The surface covered by the binder, a nanobody, was a mostly helical face of an archaeal winged helix-turn-helix transcriptional regulator, where nonpolar side chains lay among charged ones and adjoining loops. All structures and binding outcomes were computed, and none was measured.

Target sequence: MATSYKPDETLLLRYLGASPTLRIIDFFLDNPLSDYSKNEIARNLAMSRVTFFKYWKELEKSGALKVTRQIGRATMYQLDRKNEVVKQTIRLDMALARKTMAKAVEEYQKPVAMNPKGR

Starting nanobody sequence: QVQLVESGGGLVQPGGSLRLSCVASGFSIIYRVINWFRQAPGKEREFVAGVYALDNETYYADSVKGRFTVSRDDAKNTVYLQMNSLKPEDTGVYYCKRGYFSGSSSLWGQGTQVTVSS

Structure prediction before any mutation:
Amino acid sequence: MATSYKPDETLLLRYLGASPTLRIIDFFLDNPLSDYSKNEIARNLAMSRVTFFKYWKELEKSGALKVTRQIGRATMYQLDRKNEVVKQTIRLDMALARKTMAKAVEEYQKPVAMNPKGR
Amino acid sequence: QVQLVESGGGLVQPGGSLRLSCVASGFSIIYRVINWFRQAPGKEREFVAGVYALDNETYYADSVKGRFTVSRDDAKNTVYLQMNSLKPEDTGVYYCKRGYFSGSSSLWGQGTQVTVSS
Repeated sequence: MATSYKPDETLLLRYLGASPTLRIIDFFLDNPLSDYSKNEIARNLAMSRVTFFKYWKELEKSGALKVTRQIGRATMYQLDRKNEVVKQTIRLDMALARKTMAKAVEEYQKPVAMNPKGR
Repeated sequence: QVQLVESGGGLVQPGGSLRLSCVASGFSIIYRVINWFRQAPGKEREFVAGVYALDNETYYADSVKGRFTVSRDDAKNTVYLQMNSLKPEDTGVYYCKRGYFSGSSSLWGQGTQVTVSS
């Protein structure tokens, strides 16, 4: 059963904010070896079609997306791992992970406080 | 659907070794952090070890440093915890977990029991 996406769940979104662009990129980081149609991604992110297509266009223009196959009228996509913006986003995600390791150890030794919306 | 499944636990004598596996389904571990935690009876879960994506960086709690090794096999979408020189205080249920600060999407495995006893 697929879990609903929620803002601020990953380090990338937690530290940089849950913009539609970053939410799309983060979805692909969970799913780097699979491809998806635009409709599938928008549904998984619970993003309105207007918002999704606006930010999808910007990602396409940046070259961050590659087409993997066509199935009827549906186009399937992955992140283009050769694209420099994608590469640097992945490196940033890794840097955030390194920075927060000590905090993760400390957090899991004690009960977690209330939900993160208080940020 | 996403899940993590641990295996490889068992009963072992002090000084022995075990290798735990954590198999991920429904998502790729390539760009994610997978951590191992453990919980002894009557105690809270504590961090044991973790591995970061891409650069294969690993981190260990002081209590296991030098004895445990975490590794991953991206082709099998699996993280391993090699436990050597086991002590009775290593007894507990071992869990793997995706990420650090995941609320509603906290993904834990079901756990695998490790018992170190003479």

Numbering ran sequentially along each chain, without an antibody scheme. Mutations were made only in the nanobody, and each variant was compared with the baseline, the best design up to that point. The starting design could not be placed reliably on the target, so its residues had no assignable contacts.

The first variant carried Tyr31→Ile in CDR1, exchanging an aromatic ring for a branched aliphatic group. By the model, it was about as likely to bind as the baseline, and its placement remained uncertain.

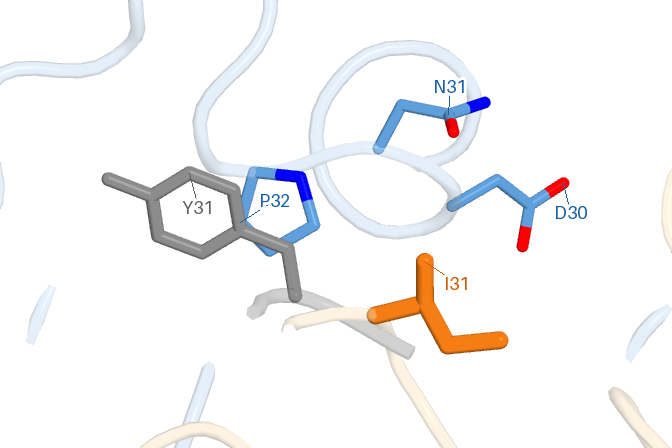
Tyr31→Ile near target Asp30, Asn31 and Pro32, with the old side chain in gray, the new one in orange and target residues in blue. These views use one predicted model apiece and draw its polar contacts as dashes; the discussion ignores those that don't recur across predictions.

Ser104→Asn put a larger polar group in CDR3. The mutation was computed to be roughly neutral and was not kept. The asparagine only grazed target Arg14.

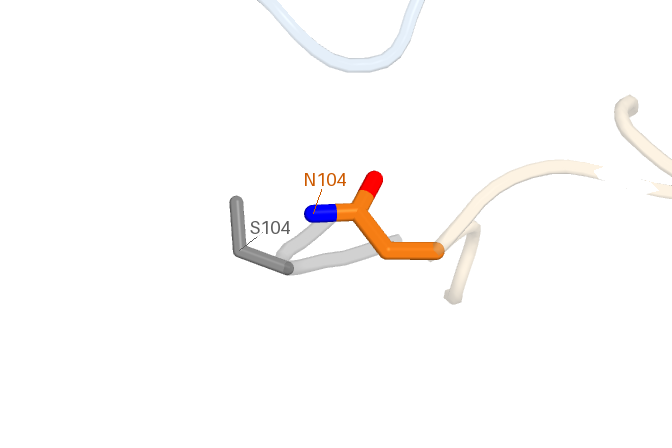
Ser104→Asn, with no target residue near enough to be drawn.

The same Ser104→Asn was then paired with Arg32→His in CDR1. This variant was less likely to bind, by the model, and had no dependable placement. Since Asn104 alone had been neutral, replacing the arginine was the probable cause.

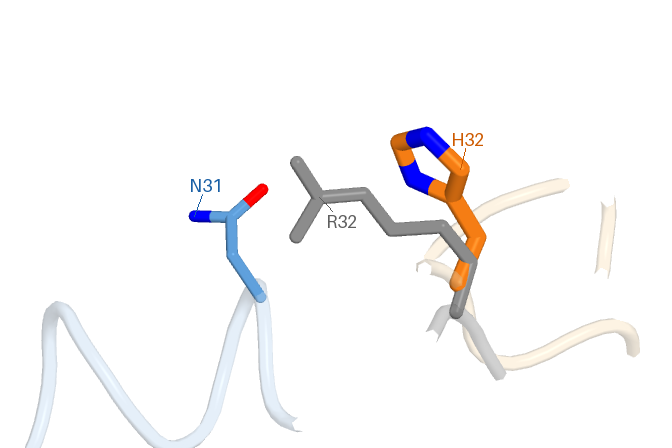
Arg32→His near target Asn31.

Ser102→Arg added a long, positively charged side chain to CDR3. It was computed to be unfavorable, and no reliable complex emerged to show why.

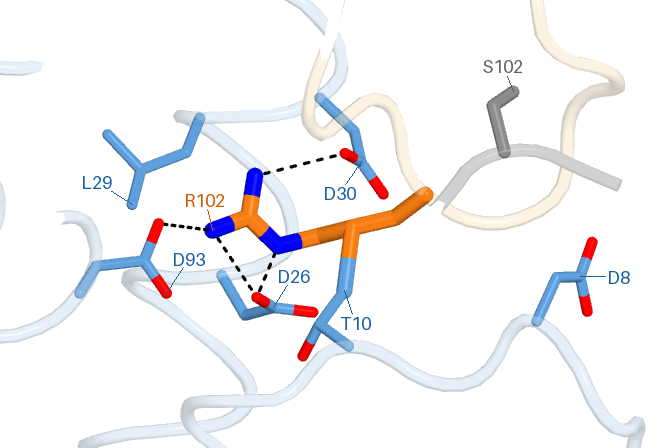
Ser102→Arg with target Asp8, Asp26, Asp30 and Asp93.

Arg32→Lys in CDR1 was combined with Lys97→Pro at the base of CDR3. The pair was predicted to destabilize the complex, whose geometry stayed unresolved. Lysine preserves charge but offers fewer hydrogen bonds than arginine, and proline restricts the backbone, so either could have been responsible.

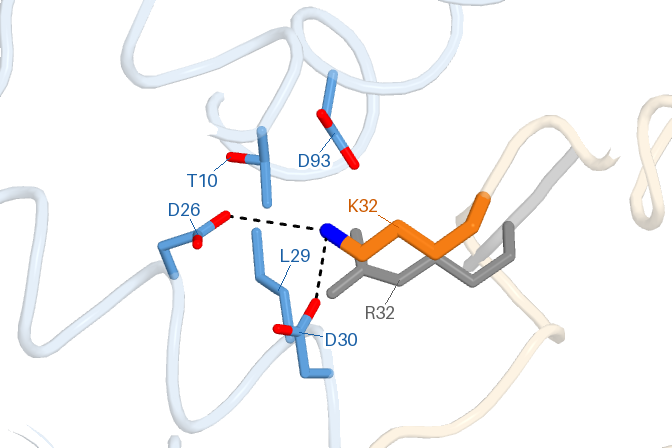
Arg32→Lys with target Asp26, Asp30 and Asp93.

Ile30→Val in CDR1 and Leu54→Met in CDR2 both kept their positions nonpolar. The predicted likelihood of binding hardly moved, and the binder still had no settled position. The starting design remained the baseline.

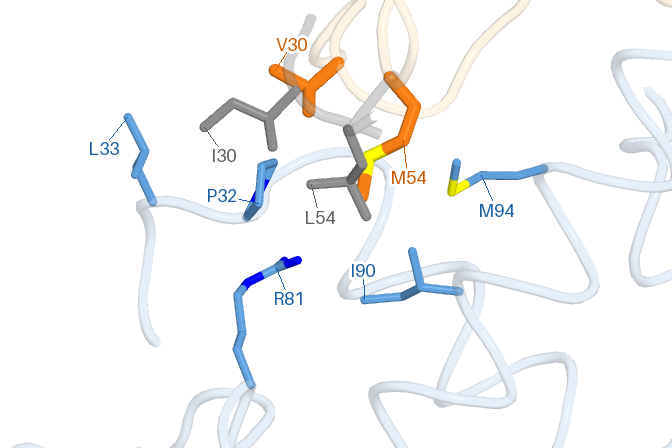
Leu54→Met and Ile30→Val with target Pro32, Leu33, Ile90 and Met94.

Tyr52→Met in CDR2 and Phe101→Ala in CDR3 removed two aromatic rings. By the model, this variant was far more likely to bind, and it became the baseline. The nanobody now had a defined position, with Met52 lying against Met94, Ala97 and Arg98 of a target helix, while its Ala101 made no persistent contact. Flexible methionine may have fitted this largely nonpolar patch better than tyrosine, or the phenylalanine may have obstructed docking; the two effects were not separated.

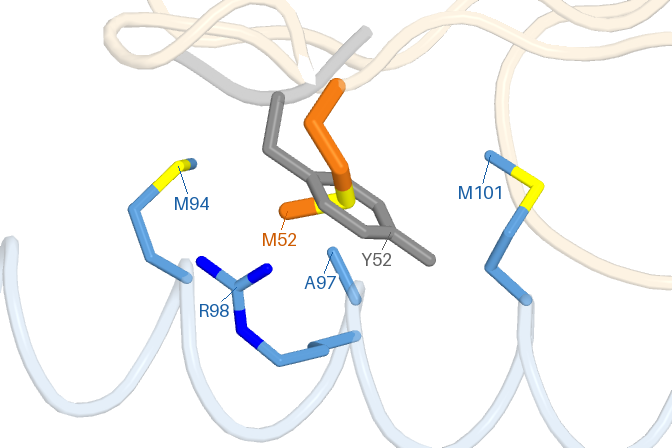
Tyr52→Met with target Met94, Ala97, Arg98 and Met101.

Next came Tyr31→His and, in CDR3, Arg98→Ile. Tyr31 had rested against target Leu29, Pro32, Arg81 and Ile90 and hydrogen-bonded to Arg81, while binder Arg98 had formed a salt bridge with target Asp30. The combination was computed to be strongly unfavorable. The nanobody docked differently, with His31 bonding to target Arg81 through its own backbone and Ile98 touching target Leu33. Losing both the tyrosine packing and the charge pair probably undermined the earlier arrangement.

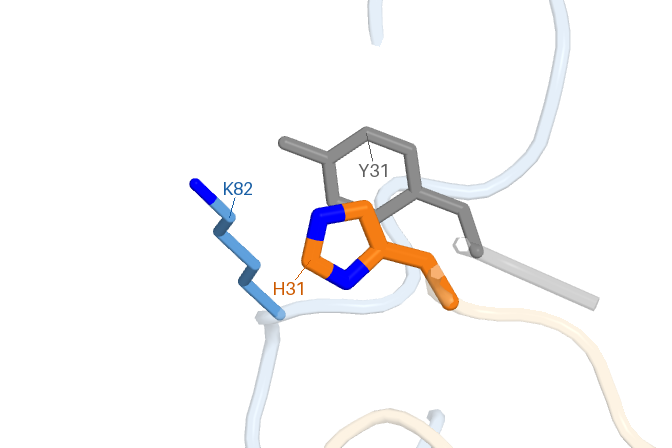
Tyr31→His near target Lys82.

Asn35→Ile in CDR1 and Glu57→Trp in CDR2 replaced a residue that touched target Met101 and one that formed a salt bridge with target Arg98. Together they were predicted to destabilize the complex greatly. Ile35 scarcely reached Met101, and Trp57 lay against the arginine without offering an opposite charge. Binder Phe47 also lost target Met101 and Ala104, and binder Ala53 lost target Met94, suggesting that the added bulk disturbed the fit along the helix.

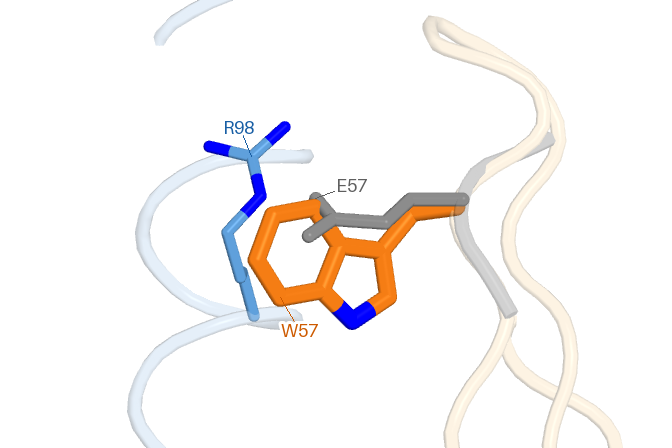
Glu57→Trp beside target Arg98.

Ala53→Ser added a hydroxyl to a CDR2 residue that sat against target Met94. The model rated this variant much less likely to bind. Ser53 only brushed Met94, and binder Asn35 and Phe47 lost their packing on the helix, although binder Val33 and Glu57 gained some against target Ala97 and Arg98, respectively. A polar group was probably ill suited to this close nonpolar contact.

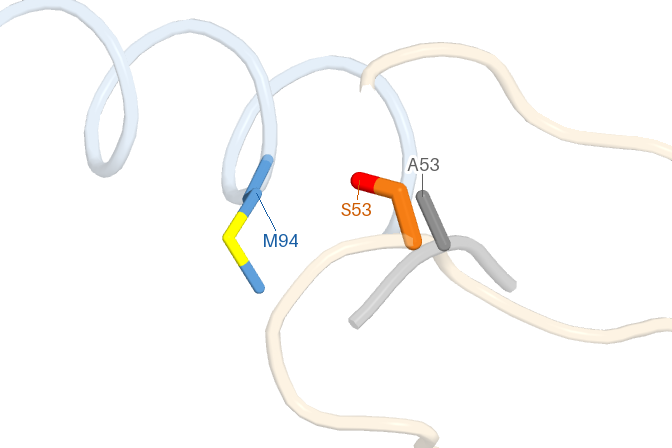
Ala53→Ser beside target Met94.

Tyr59→Trp in CDR2 was tested with Ser106→Ala in CDR3. The tyrosine had covered target Met101, Ala102 and Val105, whereas the serine had no lasting contact. A large destabilization was predicted, and the binder could no longer be placed with confidence. The larger ring may not have fitted against the helix, though an effect of Ala106 could not be excluded.

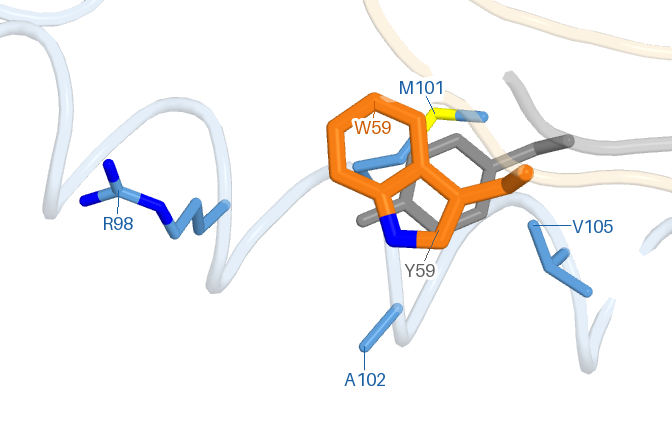
Tyr59→Trp with target Arg98, Met101, Ala102 and Val105.

Ser102→Asp introduced a negative charge at a CDR3 position with no steady hold on the target. It was computed to be favorable and was carried forward. Asp102 made no steady contact either, but the interface adjusted: binder Val33 met target Met94, binder Ala101 met target Met101, and binder Tyr59 hydrogen-bonded to target Arg98. Binder Asn35 and Leu54 lost their packing on Met101 and Met94, respectively. The benefit appeared indirect, perhaps through loop shape or overall charge, consistent with arginine having been unfavorable here in the starting design.

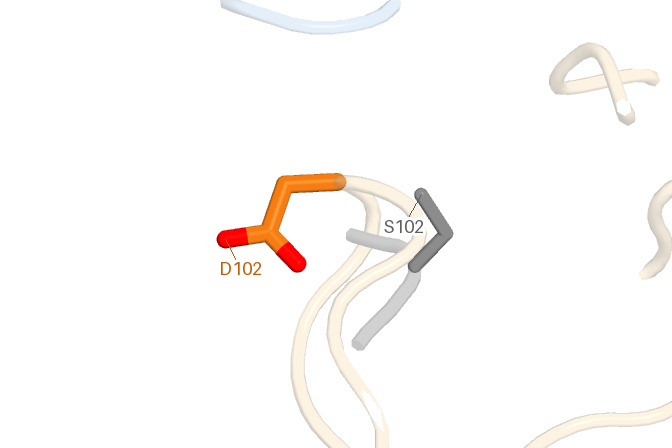
Ser102→Asp, with no target residue within drawing range.

Ser104→Asn and Ser105→Arg altered CDR3 serines that both grazed target Arg14, with Ser105 also brushing target Glu9. This variant was less likely to bind, by the model. Asn104 held no contact, and Arg105 hydrogen-bonded to the backbone of target Pro7. That bond apparently did not make up for binder Tyr100 leaving target Arg14 and binder Tyr59 losing its bond to target Arg98.

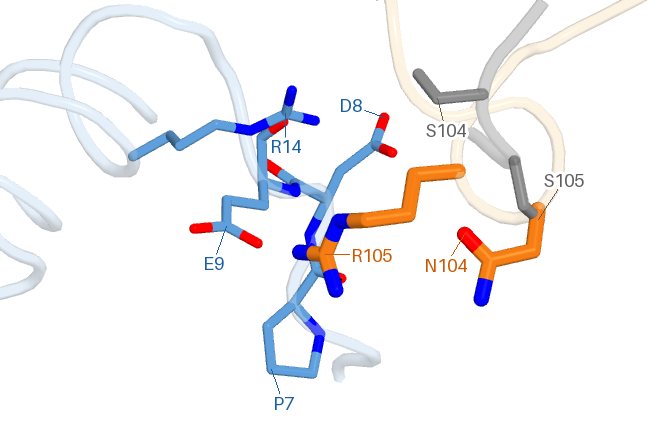
Ser105→Arg and Ser104→Asn with target Pro7, Asp8, Glu9 and Arg14.

Val51→Leu and Tyr59→Arg both lay in CDR2. Val51 had been at the edge of target Met101, while Tyr59 had spanned target Arg98, Met101, Ala102 and Val105 and hydrogen-bonded to the arginine. The pair was computed to be unfavorable. Leu51 remained marginal, and Arg59 retained only Met101 and Val105. The binder shifted, gaining some helix contacts but loosening its Arg32 from target Asp26 and Leu29. A positive charge beside target Arg98 was plausibly a poor substitute for the tyrosine ring.

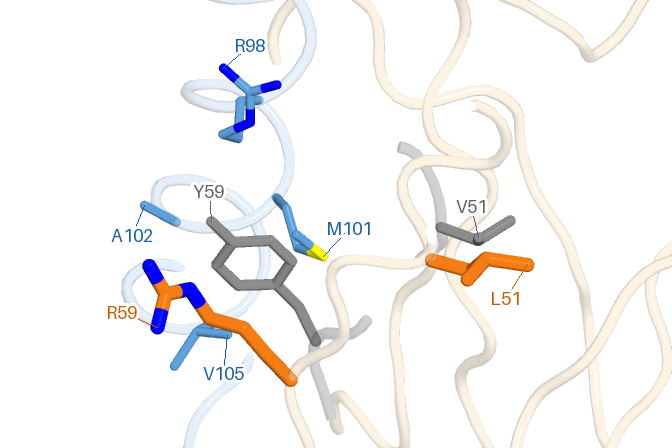
Tyr59→Arg and Val51→Leu with target Arg98, Met101, Ala102 and Val105.

Gly99→Pro and Ser104→Pro changed a CDR3 glycine with no persistent contact and the serine that skimmed target Arg14. They were predicted to stabilize the complex, and both entered the baseline. Pro99 packed against target Leu11, while Pro104 stayed clear of the target. The new nonpolar contact, a stiffer loop or both may have outweighed the packing lost between binder Tyr59, Tyr100 and Ala101 and target Ala102, Arg14 and Met101, respectively.

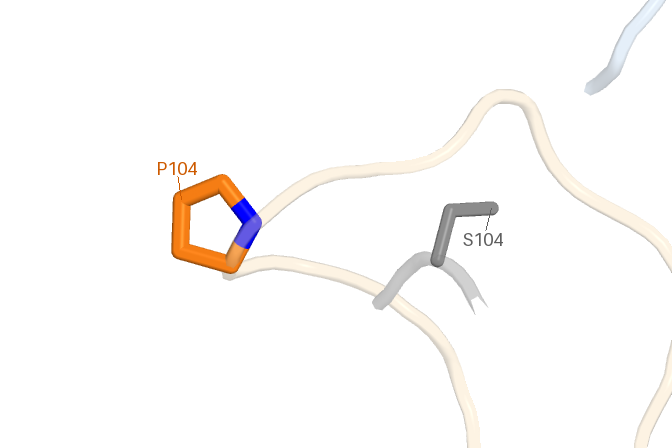
Ser104→Pro, with no target residue close enough to appear.

Tyr31→Gln was combined with Ser105→Gly. The tyrosine had contacted target Leu29, Pro32 and Ile90 and hydrogen-bonded to target Arg81, while the serine had lightly touched target Asp8. By the model, binding became less likely. Gln31 kept Leu29 and Pro32 but lost Ile90 and Arg81, and Gly105 grazed target Lys6. Binder Phe37 gained target Tyr108, while binder Tyr100 lost target Thr10. Glutamine probably filled the tyrosine's site incompletely, although the glycine may also have loosened CDR3.

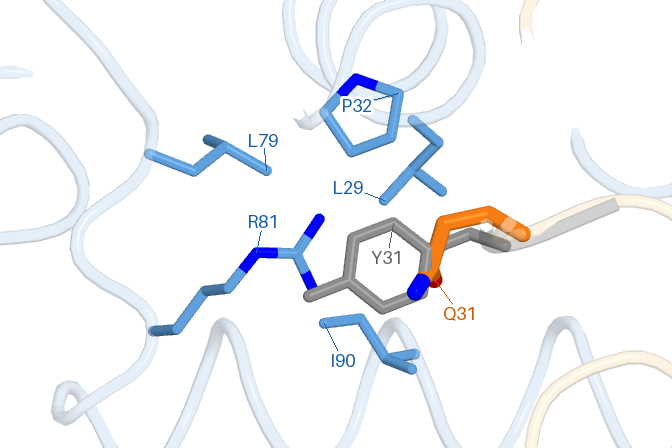
Tyr31→Gln with target Leu29, Pro32, Arg81 and Ile90.

Arg32→Glu and Glu57→Gln reversed one charge and removed another. Arg32 had formed salt bridges with target Asp26, Asp30 and Asp93, bonded to the Asp26 backbone and lain against target Leu29; Glu57 had paired with target Arg98. The mutations were computed to be highly unfavorable, and no trustworthy placement remained. Glutamate would be expected to repel the aspartate cluster, and glutamine could not maintain the other salt bridge.

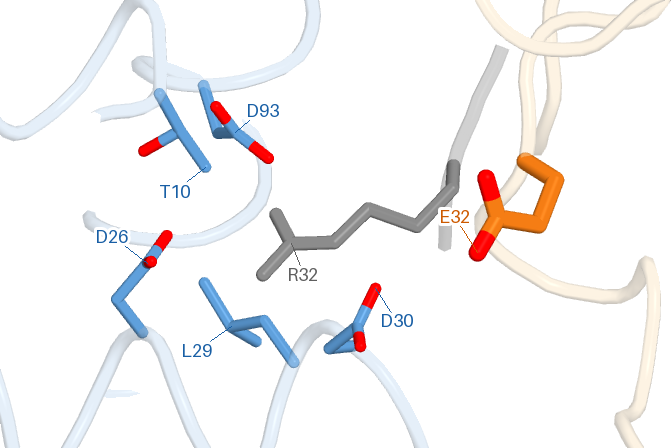
Arg32→Glu with target Asp26, Leu29, Asp30 and Asp93.

The best design overall carried Tyr52→Met, Gly99→Pro, Phe101→Ala, Ser102→Asp and Ser104→Pro. By the model, it was far more likely to bind than the starting nanobody, and its interface was confidently predicted.

Final nanobody sequence: QVQLVESGGGLVQPGGSLRLSCVASGFSIIYRVINWFRQAPGKEREFVAGVMALDNETYYADSVKGRFTVSRDDAKNTVYLQMNSLKPEDTGVYYCKRPYADGPSSLWGQGTQVTVSS

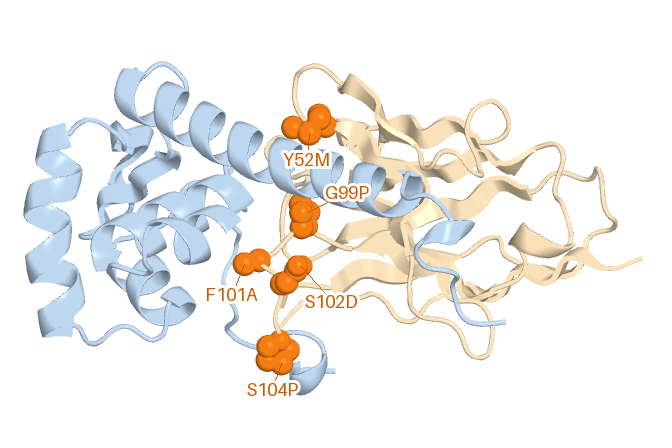
The final complex, with the target in pale blue, the binder in pale orange and side chains that differ from the start as orange spheres.

The predictions favored a binder that covered the target helix from Met94 to Tyr108 with well-fitted nonpolar and aromatic groups: flexible Met52, small Ala53, Val33, Tyr59 and framework Phe47. Around this strip they favored complementary charges, with binder Arg32 in the target's Asp26, Asp30 and Asp93 cluster, binder Arg98 at target Asp30, and binder Asp55 and Glu57 at target Arg98. Binder Tyr31 supplied both packing on target Leu29, Pro32 and Ile90 and a hydrogen bond to target Arg81. In CDR3, aspartate at 102 and the proline pair at 99 and 104 were preferred, although of these only Pro99 touched the target.

The clearest mutation to avoid was a hydroxyl at binder position 53. The predictions also disfavored arginine at 102 in the starting design, and variants that replaced Arg32, removed the charge of binder Glu57 or Arg98, or exchanged Tyr31 or Tyr59 once the complex was defined. Those replacements always came with a second mutation, so their individual costs remained inferences.